User: Here are two sequences. The target is Dps, the bacterial DNA-binding protein that protects DNA in stressed cells: MTTKNLIGLDKVASEAISVELNKLLANYQVLYMNTRGYHWNIKGEQFFELHVKFEEIYTDLQTKVDELAERILTVGHTPDHSFSRYLEQSEIKEHIQAYRGKECVSGLVEGFSILVKHQRSILEMAGESNDEGTAALMGDYIREQEKLLWMLNAYLH
The binder is an 84-residue minibinder, the first parent sequence: DDDDDEVVARVFRFVLKRLKRNPGRSSLVVLRRFVEILQRHYPPSSNETIDKLLKRAEKLLKSGNVADIEEVIKILEEVVEILQ

The two are predicted to dock like this:
Amino acid sequence: MTTKNLIGLDKVASEAISVELNKLLANYQVLYMNTRGYHWNIKGEQFFELHVKFEEIYTDLQTKVDELAERILTVGHTPDHSFSRYLEQSEIKEHIQAYRGKECVSGLVEGFSILVKHQRSILEMAGESNDEGTAALMGDYIREQEKLLWMLNAYLH
Amino acid sequence: DDDDDEVVARVFRFVLKRLKRNPGRSSLVVLRRFVEILQRHYPPSSNETIDKLLKRAEKLLKSGNVADIEEVIKILEEVVEILQ
Repeated sequence: MTTKNLIGLDKVASEAISVELNKLLANYQVLYMNTRGYHWNIKGEQFFELHVKFEEIYTDLQTKVDELAERILTVGHTPDHSFSRYLEQSEIKEHIQAYRGKECVSGLVEGFSILVKHQRSILEMAGESNDEGTAALMGDYIREQEKLLWMLNAYLH
Repeated sequence: DDDDDEVVARVFRFVLKRLKRNPGRSSLVVLRRFVEILQRHYPPSSNETIDKLLKRAEKLLKSGNVADIEEVIKILEEVVEILQ
């Protein structure tokens, strides 16, 4: 009986990690759509800067959605591909009718705080099963998003 | 195998600890999937005690009641203790 998957990781542990990666994917998808909404609907002070920044953020989120989906596939499982499942699993709430910079940026701080917290949990979980690939991916996202949180917070204060 | 069970126990212990800190609607989906994983890996013939525990957790999860999350986590912690 083979206990290791294609990439040499424990099959049971990898499946548990894929469940957590799918929940993270759901959070990414909701934050991505919220951020596109911010980009479309932003009005008022600093419109040009915020319009560009929000596009930059959701473009990066879109790239990471694909990376997460492909990591799920790499560890041997199927990424969720249903809006209803994303809404069911996401801790990040849909954020509609946000039209002003502070509203939108506050939503991003809340969303990225959820992502960083969840990614730390997955990183530790991956460490328990020697899944250095997942841990490294989480570490890269955490580092980038902590820096982003500092910048978003600087805007709010 | 003992090494395999130990890795499984470490991973599940860690994630159950995190789920206890902030239980919510999304935890039900994760817990349901975890029970399914463990049932596949530990069929009834492998451990009768684990099988009974997992069946009880599965029954609690069918209701979709957020109030049952704490009990399901306790059941899965007991499974993890057996695997150590």
Where does the binder sit?

Model: Its first two helices lie against a mostly helical face of the target. Helix 1 of the binder runs along target residues V12 to E20 and S121 to S129, with its start near T3 and D10. Helix 2 covers V12 to K23 and R85 to Q89. The middle is greasy: binder V8, V11, F12, F14, V15, V30, F34 and I37 face target residues such as V12, A16, V19 and M125. Charge frames it, with binder R10 pairing with target E128 and binder R40 with target E15. All of this, structures and outcomes alike, is computed by a predictive model; no experiment has tested it.

User: Start with V7 on helix 1. Say whether V7I raises binding.

Model: It doesn't; predicted binding is flat, so V7 stays. Valine touches target D10 and S129, and isoleucine touches the same two. The substitution adds a little greasy bulk without reaching a new partner, which probably explains the small effect.

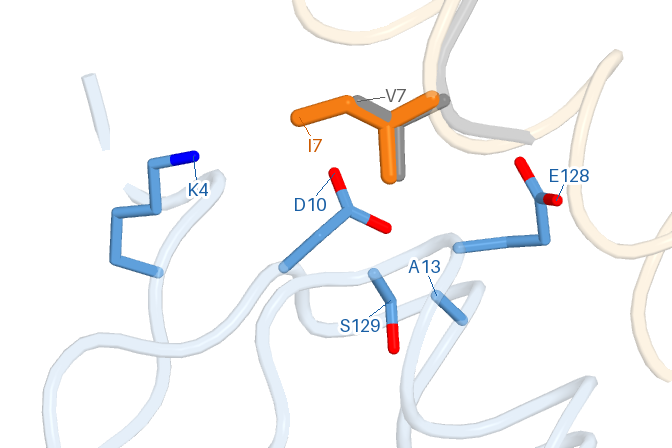
Close-up of V7I, with the old side chain gray, the new one orange and target residues K4, D10, A13, E128 and S129 blue. In every panel, a dashed line is a polar contact in that particular model; the discussion ignores those that don't recur across predictions.

User: Now D4, near the start of helix 1. In a hypothetical where the parent sequence acquires D4S, which direction would binding move?

Model: Upward, most likely, so the prediction carries S4 forward. D4 hydrogen-bonds to target T3 but also sits close to target D10, another negative charge. S4 still touches T3 and now hydrogen-bonds to D10. Relief from that repulsion is the likely reason. Elsewhere, binder H41 gains a hydrogen bond to target E15, while V15 and S26 each lose a contact.

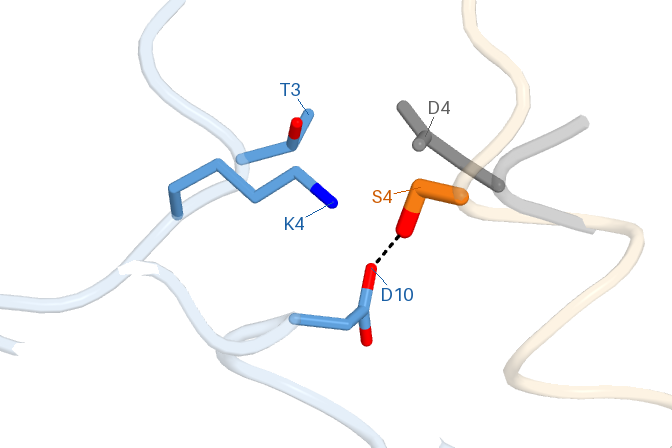
Close-up of D4S, with target residues T3, K4 and D10 drawn.

User: With S4 in the parent, move to S26, at the beginning of helix 2. Would S26T make the binder better?

Model: Probably, yes; T26 joins the parent sequence. S26 hydrogen-bonds to target K23. Threonine keeps that bond and also rests against target Q89. It is still polar but carries an extra methyl group, and that added contact plausibly accounts for the predicted gain.

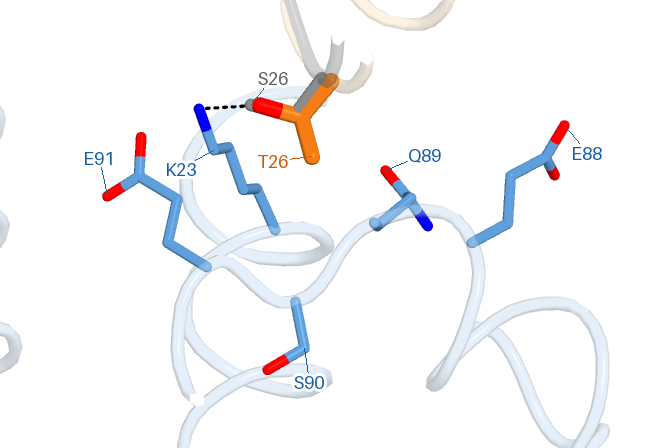
Close-up of S26T, with target residues K23, E88, Q89, S90 and E91 drawn.

User: One helical turn on is V29. State whether V29I is favourable or unfavourable for binding.

Model: Neither; it looks neutral in the prediction, and V29 is kept. Both side chains lie against target E88 and Q89. The larger one finds no additional partner there, and the mutant loses the H41 hydrogen bond to target E15 as well as a contact between binder D1 and target T3.

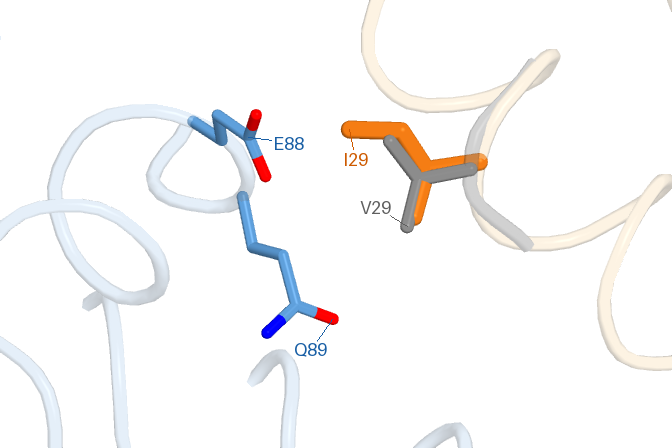
Close-up of V29I, with target residues E88 and Q89 drawn.

User: Back on helix 1, F14 faces the target's S121 to E128 stretch. Would one anticipate the F14L variant to bind the target less well than the parent sequence?

Model: No; one would anticipate better binding, and L14 is carried forward. F14 touches target S121, E124 and M125. L14 gives up S121, keeps the other two and meets E128. Nearby, binder R18 swaps a hydrogen bond to S121 for contact with H118, and V11 loses contacts with E128 and S129. The smaller side chain may simply fit better, but these mixed contacts don't settle the reason.

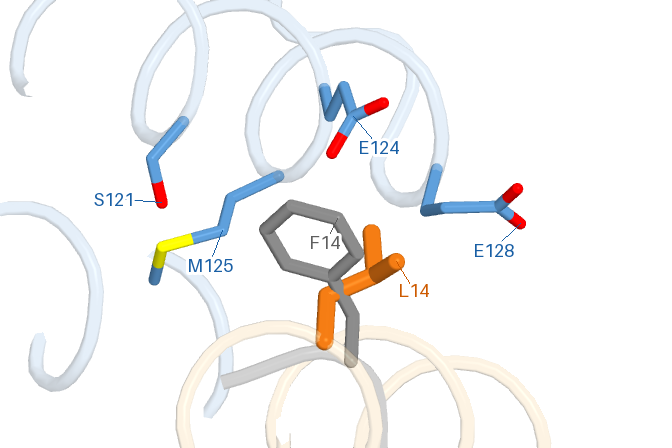
Close-up of F14L, with target residues S121, E124, M125 and E128 drawn.

User: Return to position 26, now threonine. Say whether T26L raises binding.

Model: It doesn't; it is predicted to lower it, so T26 remains. T26 hydrogen-bonds to target K23 and touches Q89. L26 still touches Q89 and adds E91, but a greasy side chain cannot make the bond to K23. Losing that polar partner is the likely cost, though binder L14, V15 and R18 also shift their contacts.

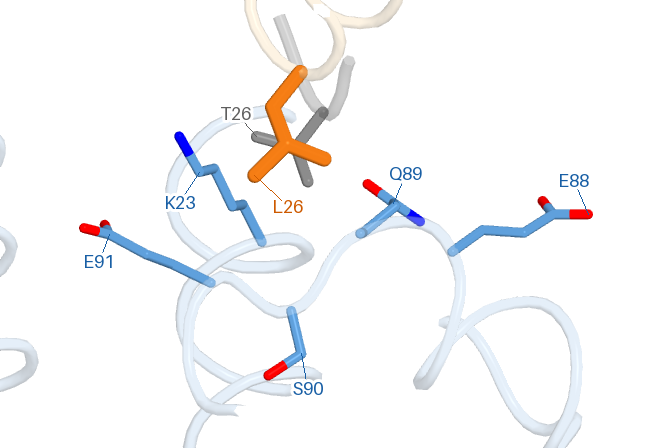
Close-up of T26L, with target residues K23, E88, Q89, S90 and E91 drawn.

User: What about the binder's first residue, in the loop ahead of helix 1? In a hypothetical where the parent sequence acquires D1K, which direction would binding move?

Model: Probably nowhere; predicted binding stays flat, and D1 is kept. The aspartate only grazes target T3, and the lysine has no lasting contact with the target at all. Reversing the charge probably matters little this far out on the edge.

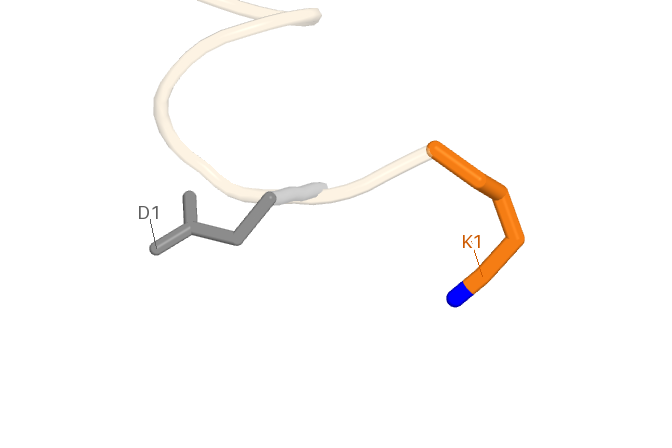
Close-up of D1K, with the old binder laid onto the new pose; no target residue is close enough to be drawn.

User: S4 hydrogen-bonds to target D10. Would S4A, which removes the hydroxyl, make the binder better?

Model: Probably not; it looks unchanged, so S4 stays. Alanine loses the bond to D10 but still rests against target T3. Together with D4S, this suggests that being rid of the negative charge near D10 matters more than the serine's hydrogen bond.

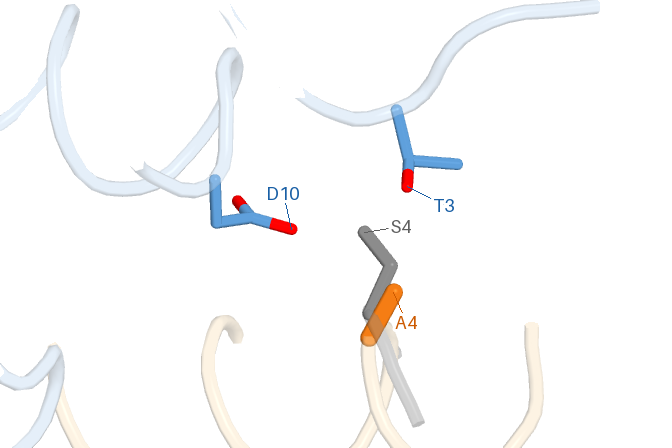
Close-up of S4A, with target residues T3 and D10 drawn.

User: The parent now has S4, L14 and T26. In that setting, state whether V7I is favourable or unfavourable for binding.

Model: Neither; it looks neutral again, by prediction, and V7 is retained. I7 meets target D10 and S129, just as V7 does. Binder R10 loses a hydrogen bond to the backbone of target E128, yet the predicted outcome doesn't move. The site seems to tolerate either greasy side chain.

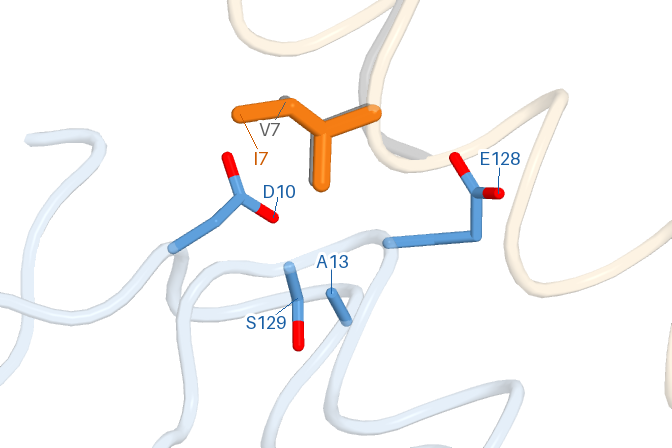
Close-up of V7I in the later parent sequence, with target residues D10, A13, E128 and S129 drawn.

User: F34 is on helix 2, against target A16 and V19. Would one anticipate the F34L variant to bind the target less well than the parent sequence?

Model: No; one would anticipate better binding, and L34 is carried forward. The direct contacts don't explain it: leucine loses V19 and only just reaches A16. Binder V7, V11 and L14 each lose a contact too. Binder R18 does gain contacts with target E20 and K23, but K23 shares its positive charge, so the reason stays open.

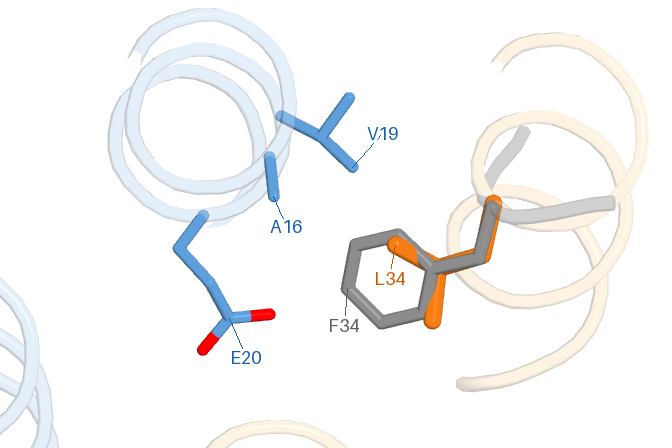
Close-up of F34L, with target residues A16, V19 and E20 drawn.

User: Next on that helix is I37, which lies against target E15. Say whether I37N raises binding.

Model: It doesn't; predicted binding is flat, and I37 stays. N37 still touches E15, adds contact with target V12 and hydrogen-bonds to V12's backbone. Those polar gains may roughly offset the loss of a greasy side chain.

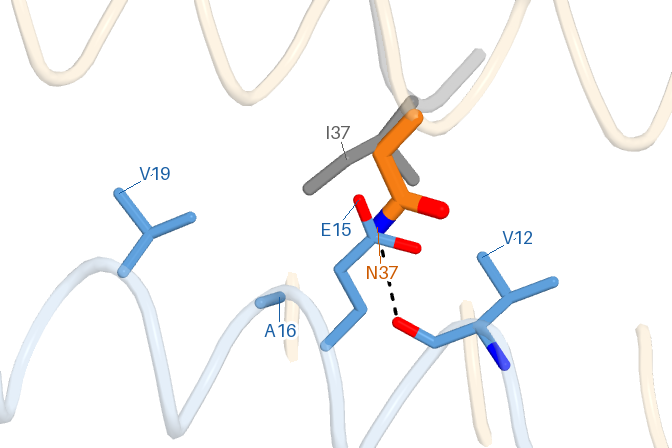
Close-up of I37N, with target residues V12, E15, A16 and V19 drawn.

User: R25 starts helix 2, near target E88. In a hypothetical where the parent sequence acquires R25H, which direction would binding move?

Model: Probably nowhere; the prediction is flat and R25 is kept. Arginine and histidine alike make only glancing contact with E88. With so little interaction to begin with, the swap has little to change.

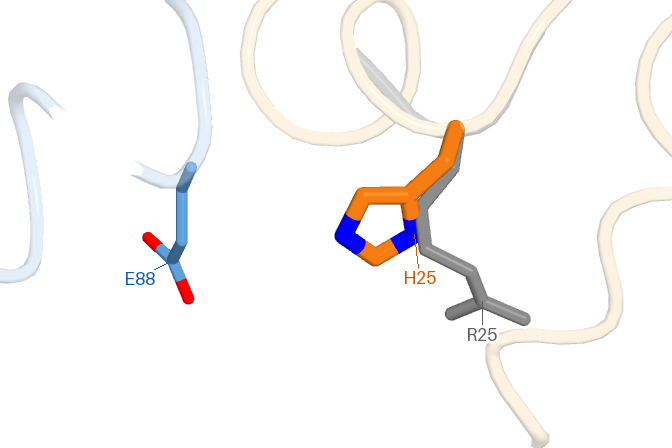
Close-up of R25H, with target residue E88 drawn.

User: N22 sits in the loop between the two helices and hydrogen-bonds to target E91. Would N22S make the binder better?

Model: Probably not; it looks unchanged, so N22 remains. The shorter serine loses the hydrogen bond and hardly meets E91. Binder R18 picks up a contact with target M125, which might compensate, but the contacts don't prove it.

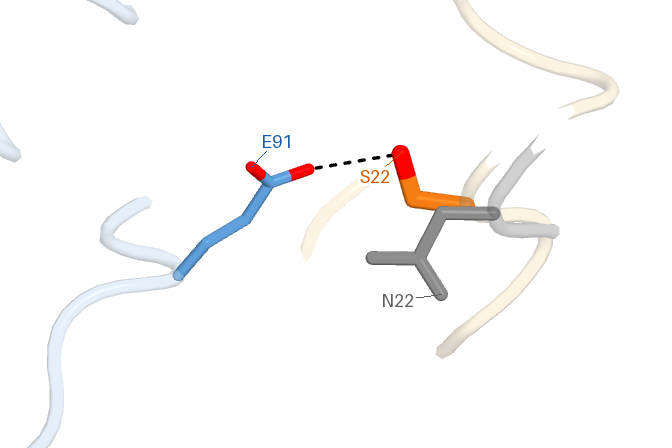
Close-up of N22S, with target residue E91 drawn.

User: D1 again, this time with a greasy replacement. State whether D1V is favourable or unfavourable for binding.

Model: Neither; it looks neutral in the prediction, and D1 stays. The valine loses even the faint touch on target T3. Acidic, basic and greasy side chains all come out alike here, consistent with a position at the fringe.

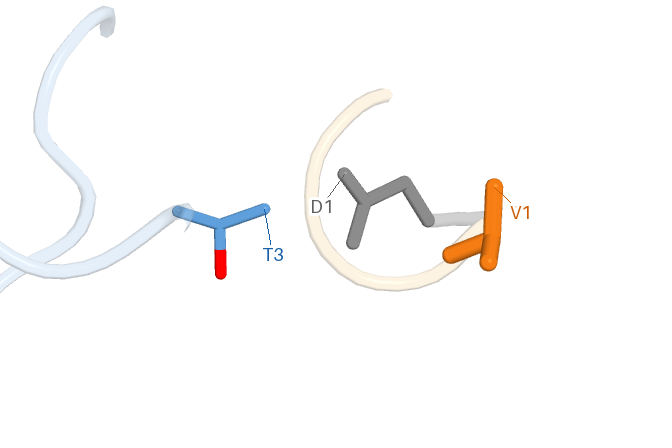
Close-up of D1V, with target residue T3 drawn.

User: V29 touches target R85, E88 and Q89. Would one anticipate the V29R variant to bind the target less well than the parent sequence?

Model: No, comparable binding is anticipated, and V29 is retained. R29 keeps R85 and Q89 but loses E88, and it brings a positive charge close to R85's own. Meanwhile binder R33 trades its salt bridge with target D80 for one with E15, moving away from R85. These changes may balance out.

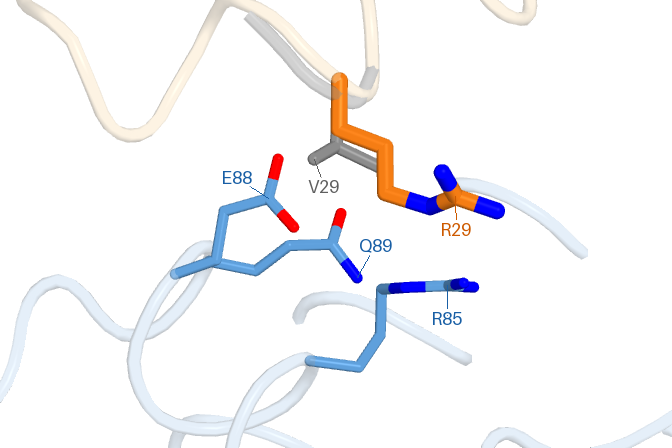
Close-up of V29R, with target residues R85, E88 and Q89 drawn.

User: Which sequence is the overall best, and what does this target want from a binder?

Model: The best is the parent carrying D4S, F14L, S26T and F34L, predicted to bind far better than the starting sequence: DDDSDEVVARVFRLVLKRLKRNPGRTSLVVLRRLVEILQRHYPPSSNETIDKLLKRAEKLLKSGNVADIEEVIKILEEVVEILQ

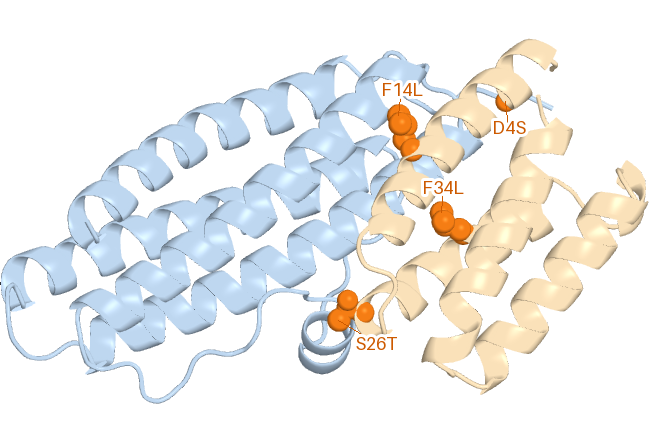
The whole final complex, with the target pale blue, the binder pale orange and the side chains that differ from the start shown as orange spheres.

The predictions favor a greasy core edged with well-placed polar and charged groups. In the core, binder V8, V11, F12, L14, V15 and V30 meet target residues including V12, A13, A16, V19 and M125. Leucine is preferred to phenylalanine at 14 and 34, though the contacts don't say why.

At position 4, a small uncharged side chain suits the neighbourhood of target D10; serine and alanine look equal, so avoid aspartate. At 26, a small polar side chain suits target K23 and Q89: threonine beats serine, while leucine looks worse.

Around the core, arginines answer the target's acids: R10 pairs with E128, R40 with E15, and R18 with E20 and E91. None of these three was substituted, so their importance is inferred from contacts alone. Positions 1, 7, 22, 25, 29 and 37 look tolerant of the changes tried, making them weaker places to seek gains.